# Shaping a minibinder for a Bacillales general stress protein

The target is a general stress protein from Bacillales, or possibly one domain of it. Its site combines helices with neighbouring loop and strand residues, and mixes hydrophobic side chains with glutamines and acidic groups.

Target sequence: MQQVTTEQEIEQAFVQHEKVFVFKNSTTCPISEAAFEELKAFDEANDTGIPVYYLHVQDSRSLSNWVADEWSIKHESPQALLLKEFDVVWSKSHYDIKKDSLLDAARA

Starting binder sequence: SRERERELLRVVRAIVERVPERELRKARRSERKQIKINAYFRIQPIIRAYAGSKEEYKEYKRAVLRLMRKVFAAREAEIDQ

Backbone model:
Amino acid sequence: MQQVTTEQEIEQAFVQHEKVFVFKNSTTCPISEAAFEELKAFDEANDTGIPVYYLHVQDSRSLSNWVADEWSIKHESPQALLLKEFDVVWSKSHYDIKKDSLLDAARA
Amino acid sequence: SRERERELLRVVRAIVERVPERELRKARRSERKQIKINAYFRIQPIIRAYAGSKEEYKEYKRAVLRLMRKVFAAREAEIDQ
């Protein structure tokens, strides 16, 4: 999985991929720390070819806001999104972010 | 409109098809990625010029990205055979 800090890094992924995971991480939140460990476990098991991106909300506030605006999705942190071009086809937040739910979304 | 979308896609296809086959053939996988990204950023202002609203911009961008993925994938498949 790859950290992103710019809108361009996310936009350019769609030149090659129909779907992209984006994870919003809060670096000071225990709930987000637990969700990030679930994301790491998912990424290790992910055999779908769907790229996995994460951003640190505290360090990339404007990028986090842009994601919420561009996909018309309420900002939450932690938040995991599966983006299909300009649609959010799956989202989970907080405690609901689990390795198995991420794998189910990737394979659906 | 559908007519404006079709015209936009015709223009975009012409741009994508002008990417030289020789350049794609010589390129490593990471270089092919950058070639495609560069093409997208040349096309992006054209999408903005065709769209009359934020909703049309999103719709046209979706259609353009689908076309680019399809055309580049087909070209790479022929090169790699």
């Amino acid at each position: 999985m790859q950290q992103v800090t710019t809108e361009q890094e996310i936009e350019q992924a769609f030149v090659q991929h129909e779907k992209v995971f984006v994870f919003k991480n809060s670096t000071t939140c225990p709930i987000s720390e637990a969700a990030f460990e679930e994301l790491k476990a998912f990424d290790e098991a992910n055999d779908t070819g769907i790229p996995v991106y994460y951003l640190h909300v505290q360090d990339s506030r404007s990028l986090s806001n842009w994601v919420a605006d561009e996909w018309s999705i309420k900002h939450e942190s932690p938040q995991a999104l599966l983006l299909k071009e300009f649609d959010v086809v799956w989202s989970k937040s907080h405690y609901d972010i689990k390795k198995d739910s991420l794998l189910d979304a990737a394979r659906a | 409109s559908r007519e404006r979308e079709r015209e936009l896609l015709r223009v975009v296809r012409a741009i994508v098809e002008r990417v030289p086959e020789r350049e794609l053939r010589k390129a490593r996988r990471s270089e092919r990625k950058q070639i495609k990204i560069n093409a997208y950023f040349r096309i992006q202002p054209i999408i903005r010029a065709y769209a009359g609203s934020k909703e049309e911009y999103k719709e046209y961008k979706r259609a353009v990205l689908r076309l680019m993925r399809k055309v580049f994938a087909a070209r790479e498949a022929e090169i790699d055979q």

The 81-residue binder faces the target with its second and third helices. Every structure and outcome described here comes from computation rather than measurement. Each design is made from, and compared with, the best one so far, called the template. Substitutions are always in the binder.

## Design 1

Should Y40->F + R62->V + R69->H be avoided? Yes, predicted binding drops sharply.

In the template, binder Y40 on helix 2 rests against target V15, while R62 and R69 on helix 3 form salt bridges with target D87 and E85, respectively. The variant cannot be placed reliably. Losing those charge pairs may matter, but no single substitution can be blamed.

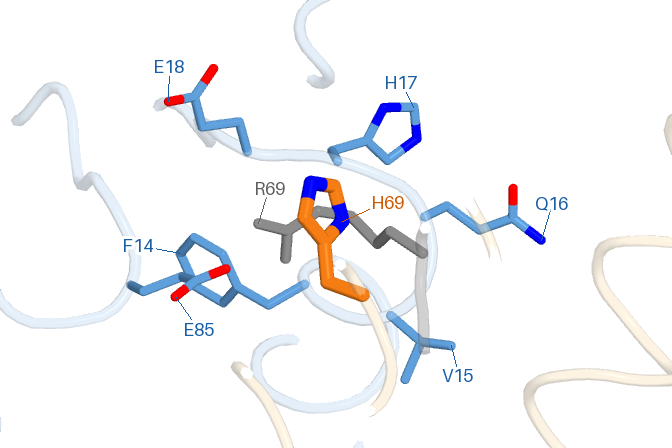
R69->H, with the old side chain gray, the new one orange, and target residues including F14, H17 and E85 blue. The close-ups each come from a single predicted structure, whose polar contacts are dashed; the text goes by what most predictions agree on, which may be fewer bonds.

## Design 2

How does binding shift, if at all, with R32->W + R69->Y? It is predicted to shift upward, and this becomes the template.

Binder position 69 gives up its salt bridge to target E85 and its hydrogen bond to the F14 backbone, and the tyrosine lies along target V15, Q16, H17 and E18. Position 32 makes no lasting contact either way, so the tyrosine is the likelier contributor, although it is not isolated here.

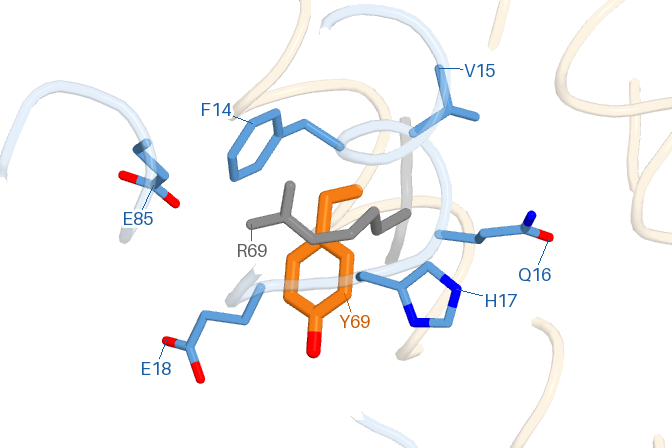
R69->Y beside target F14 through E18 and E85.

## Design 3

Is Y40->Q + R62->L + R66->D harmful or helpful? Very harmful, the prediction suggests.

The template's Y40 hydrogen-bonds to target E11, R62 reaches target F86 and the E70 backbone, and R66 pairs with target E85. No dependable pose emerges for the variant. Aspartate could repel E85, though the other substitutions may also hurt.

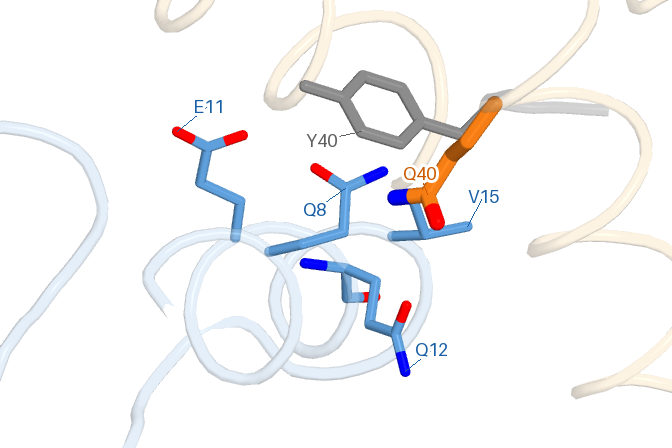
Y40->Q laid onto the template's pose, near target Q8, E11, Q12 and V15.

## Design 4

Can the L65->M variant out-bind the template? No, it is predicted to fall far short.

Binder L65, on helix 3, only grazes target E11, F14 and V15, yet methionine leaves the binder without a convincing placement. Such light contacts do not explain so large a loss.

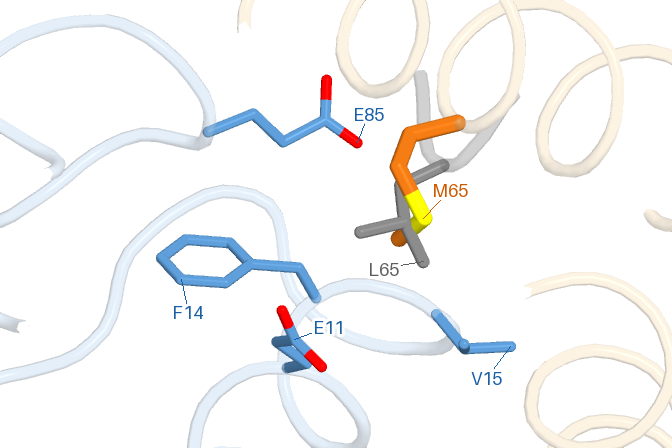
L65->M among target E11, F14, V15 and E85.

## Design 5

Does F41->N reduce the binder's hold on the target? No, the modelled hold becomes much firmer, and the substitution is carried forward.

On helix 2, phenylalanine leans on target Q8, whereas asparagine hydrogen-bonds to target Q12. Elsewhere, binder K54 gains a salt bridge to target D69. This polar patch probably suits a small or polar side chain better than a bulky hydrophobic ring.

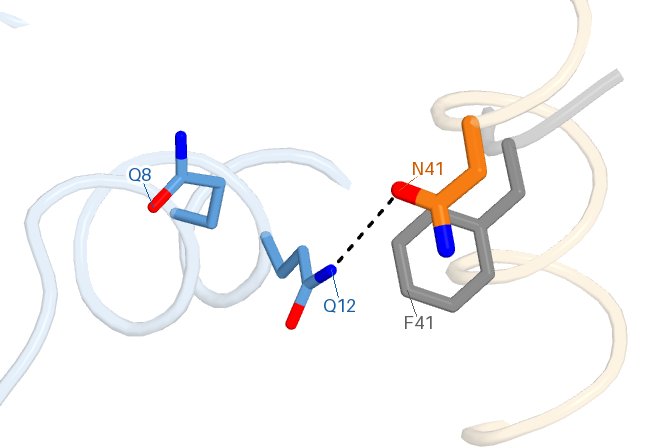
F41->N beside target Q8 and Q12.

## Design 6

Should Y40->H + K54->N + Y69->T be avoided? Yes, computed binding falls steeply.

Histidine keeps the contact with target V15 but loses the hydrogen bond to E11, and asparagine drops the salt bridge to target D69. Threonine exchanges tyrosine's packing along target Q16 through E18 for a hydrogen bond to the F14 backbone. Any of these could contribute.

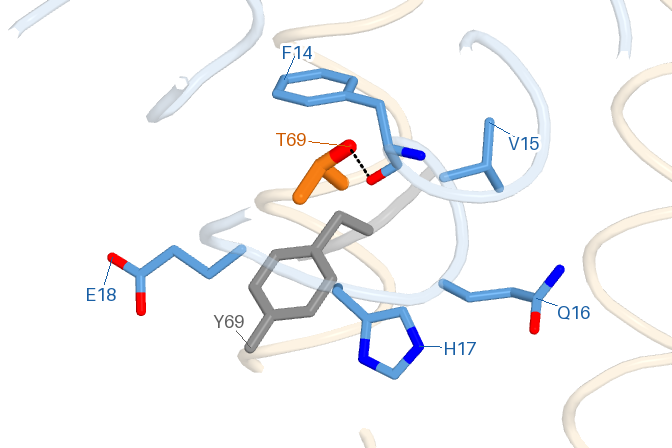
Y69->T alongside target F14 through E18.

## Design 7

What happens to binding with Y69->S? It shifts far downward in the prediction.

Like threonine, serine hydrogen-bonds to the backbone of target F14 and no longer covers Q16, H17 and E18. This substitution stands alone, suggesting that the ring's broad contact is worth more than that bond.

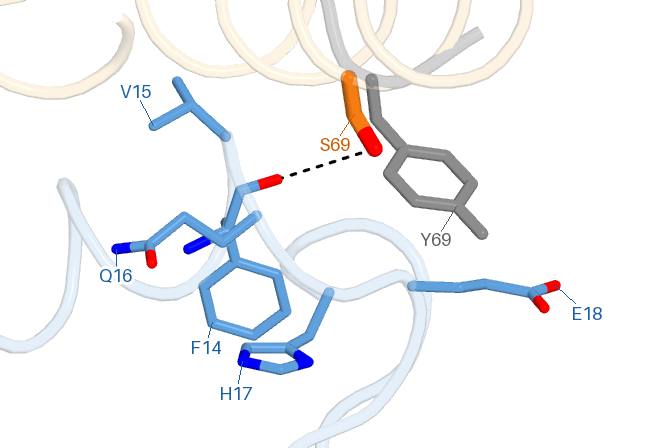
Y69->S alongside target F14 through E18.

## Design 8

Does I37->L + Q44->R + L65->V help or harm? It apparently does great harm to predicted binding.

Leucine at 37 still meets target Q12, but arginine at 44 loses the hydrogen bond to target E11 and only brushes Q8. Position 65 moves from target E11 and F86 to F14, V15 and F86. Binder N41 also loses its bond to target Q12. The cause cannot be narrowed to one substitution.

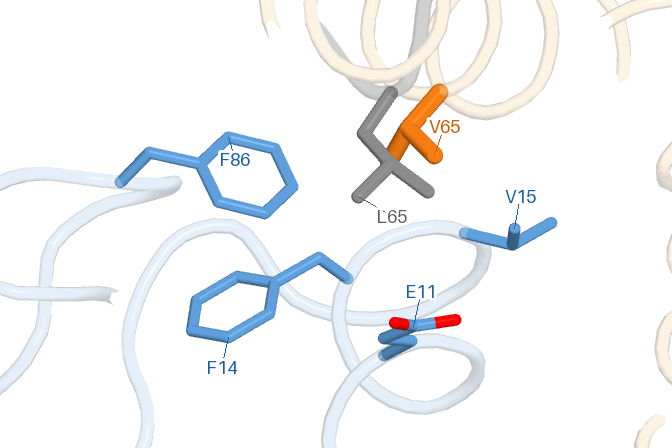
L65->V among target E11, F14, V15 and F86.

## Design 9

Can I37->Y + A73->S + R75->Y out-bind the template? Yes, it is expected to, and all three substitutions join the template.

Where isoleucine touches target Q12, tyrosine at 37 spreads across Q12, A13 and V15. Binder K36 gains a hydrogen bond to target Q16, and N41 switches its bond from target Q12 to Q8. Positions 73 and 75 make no persistent contact before or after, so Y37 is a plausible but unproven source of the gain.

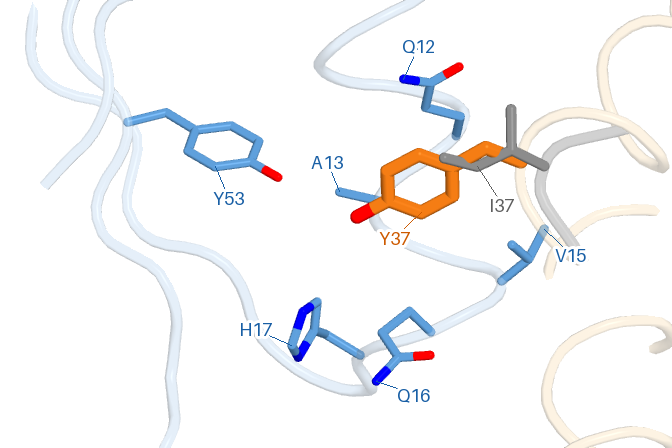
I37->Y with target residues including Q12, A13 and V15.

## Design 10

Does K54->L + M68->Q loosen the binder's hold? Yes, the predicted hold is greatly reduced.

Binder K54 only skims target D69 in this template, and leucine makes no lasting contact. Position 68 stays against target V15, but now offers a polar amide to a hydrophobic side chain. That mismatch may be responsible, though the two substitutions are not separated.

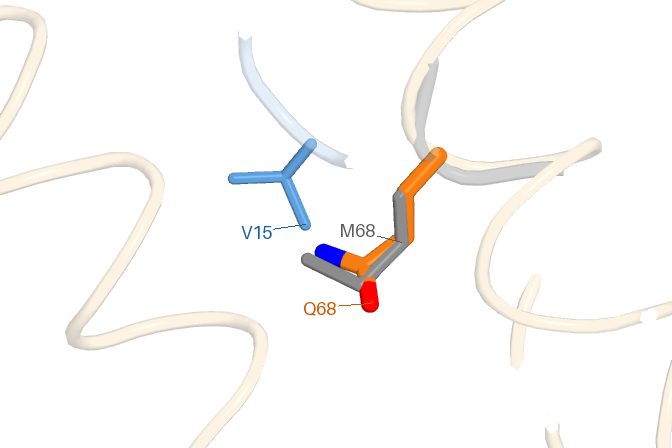
M68->Q next to target V15.

## Design 11

Is R66->E + F72->Q something to avoid? Yes, modelled binding drops heavily.

The template's R66 forms a salt bridge with target E85, and its F72 sits against target V15. The variant finds no trustworthy pose. Both charge repulsion and the loss of hydrophobic cover are reasonable explanations.

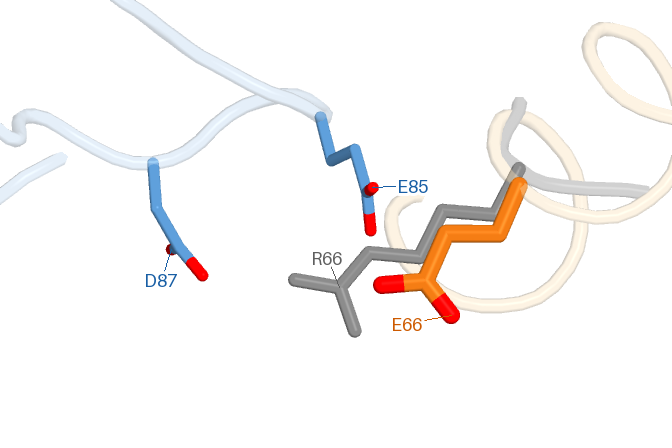
R66->E laid onto the template's pose, near target E85 and D87.

## Design 12

How does binding shift, if at all, with Y40->W? It hardly shifts in the prediction, so the template keeps Y40.

Tryptophan preserves the packing against target E11, Q12 and V15, and hydrogen-bonds to Q8 instead of E11. Either large aromatic side chain, each able to donate a hydrogen bond, seems to serve.

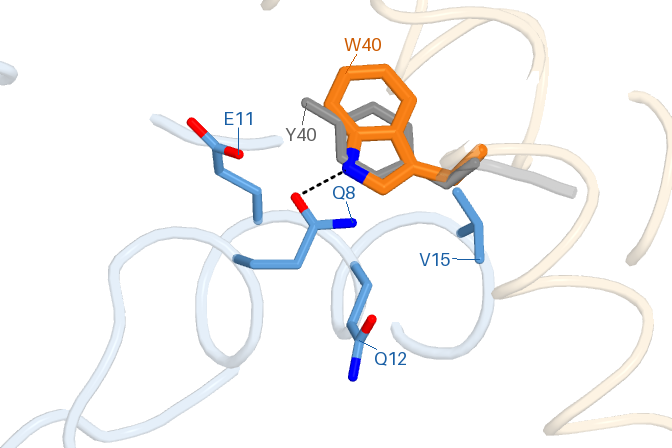
Y40->W among target Q8, E11, Q12 and V15.

## Design 13

Is R66->E alone harmful or helpful? Strongly harmful, as modelled.

Arginine engages both the side chain and backbone of target E85, while glutamate has no stable partner. With target D87 also nearby, a negative charge is probably repelled. This fits both earlier designs with an acid at 66.

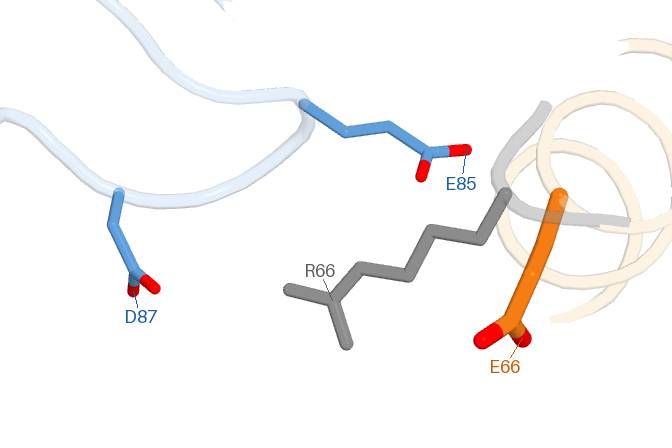
R66->E near target E85 and D87.

## Design 14

Can Y40->H + L65->I bind more tightly than the template? No, its computed binding falls far short.

Histidine retains target Q12 and V15 but loses Q8 and E11, and binder Q44 also loses its hydrogen bond to E11. Isoleucine keeps leucine's contacts with target F14 and F86 and adds E11. Either the missing bonds or the different branching at 65 could account for the drop.

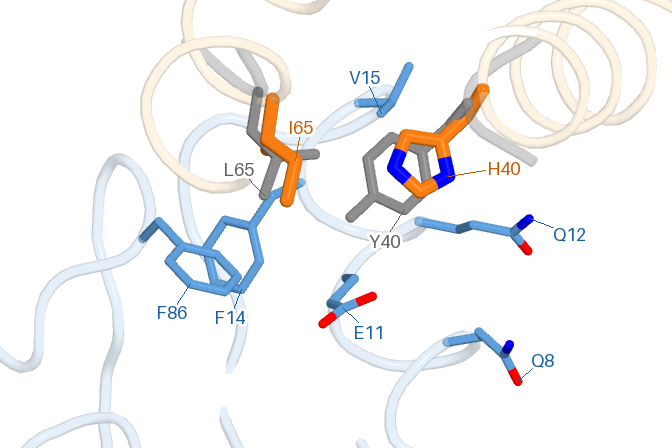
Y40->H + L65->I with target Q8, E11, Q12, F14, V15 and F86.

## Design 15

Does Y37->I + N41->A weaken the hold? No, the predicted hold is about the same, and the template stays.

Isoleucine keeps target Q12 but gives up A13 and V15, while alanine loses the hydrogen bond to target Q8. Unless the substitutions offset each other, these contacts are dispensable. That cautions against crediting Y37 alone for design 9, and suggests design 5 gains mainly by removing phenylalanine.

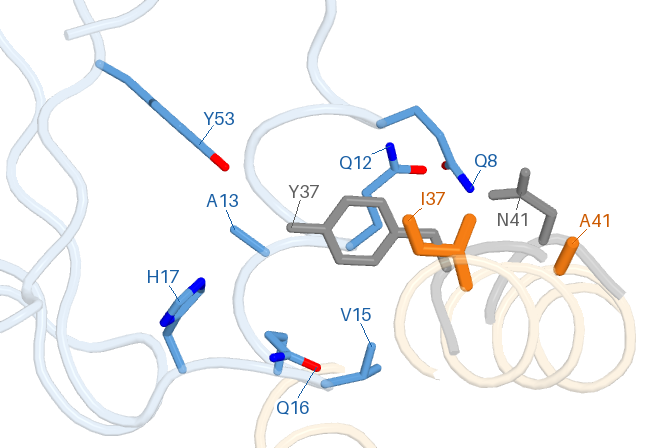
Y37->I + N41->A with target residues including Q8, Q12, A13 and V15.

## Design 16

Should R62->Y be avoided? Yes, predicted binding drops.

Arginine lies against target F86. Tyrosine keeps that contact, touches target E85 and hydrogen-bonds to E70, but binder K61 and L65 lose their packing on F86. The ring may disturb its neighbours, and removing a positive charge may be costly beside this acidic surface.

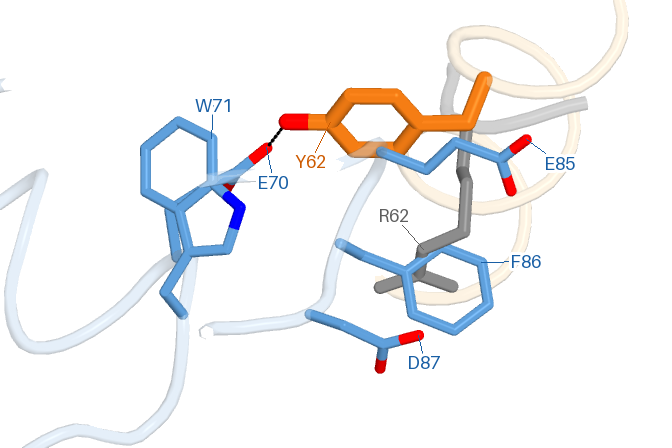
R62->Y among target E70, W71, E85, F86 and D87.

## Design 17

Which way, if any, does N41->Q move binding? Computed binding stays about level, and the template keeps N41.

Asparagine hydrogen-bonds to target Q8, while the longer glutamine rests on Q8 and bonds to Q12. Together with the alanine variant, this suggests that no particular hydrogen bond is required here.

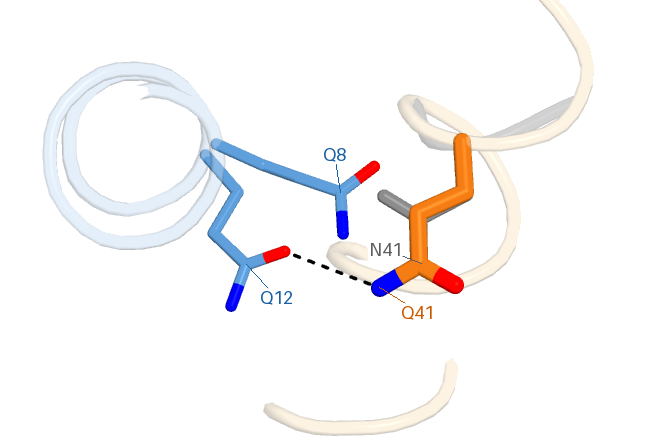
N41->Q beside target Q8 and Q12.

## What does this target want from a binder?

The best overall is design 9, with predicted binding far better than the start's. It carries R32->W + I37->Y + F41->N + R69->Y + A73->S + R75->Y, and its interface is modelled with confidence.

Final binder sequence: SRERERELLRVVRAIVERVPERELRKARRSEWKQIKYNAYNRIQPIIRAYAGSKEEYKEYKRAVLRLMYKVFSAYEAEIDQ

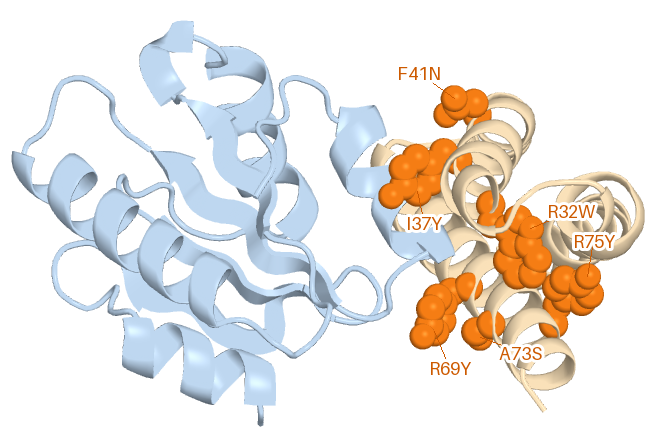
The whole final complex, with the target pale blue, the binder pale orange and side chains that differ from the start as orange spheres.

On binder helix 2, the predictions favor tyrosine or tryptophan at 40, covering target E11, Q12 and V15, with binder Q44 hydrogen-bonding to target Q8 and E11. At 41 they prefer asparagine or glutamine to phenylalanine. Alanine there, paired with isoleucine at 37, is also tolerated.

On helix 3, they favor arginine at 66 opposite target E85, tyrosine at 69 along target V15 through E18, leucine at 65 against target F14 and F86, and arginine at 62 beside F86. Hydrophobic M68 and F72 around target V15 also look worth keeping, though that evidence comes from combined substitutions.

The predictions argue most directly against an acid at 66, serine at 69, methionine at 65 and tyrosine at 62. Histidine at 40 and valine or isoleucine at 65 also fare poorly, but are tested only alongside other substitutions.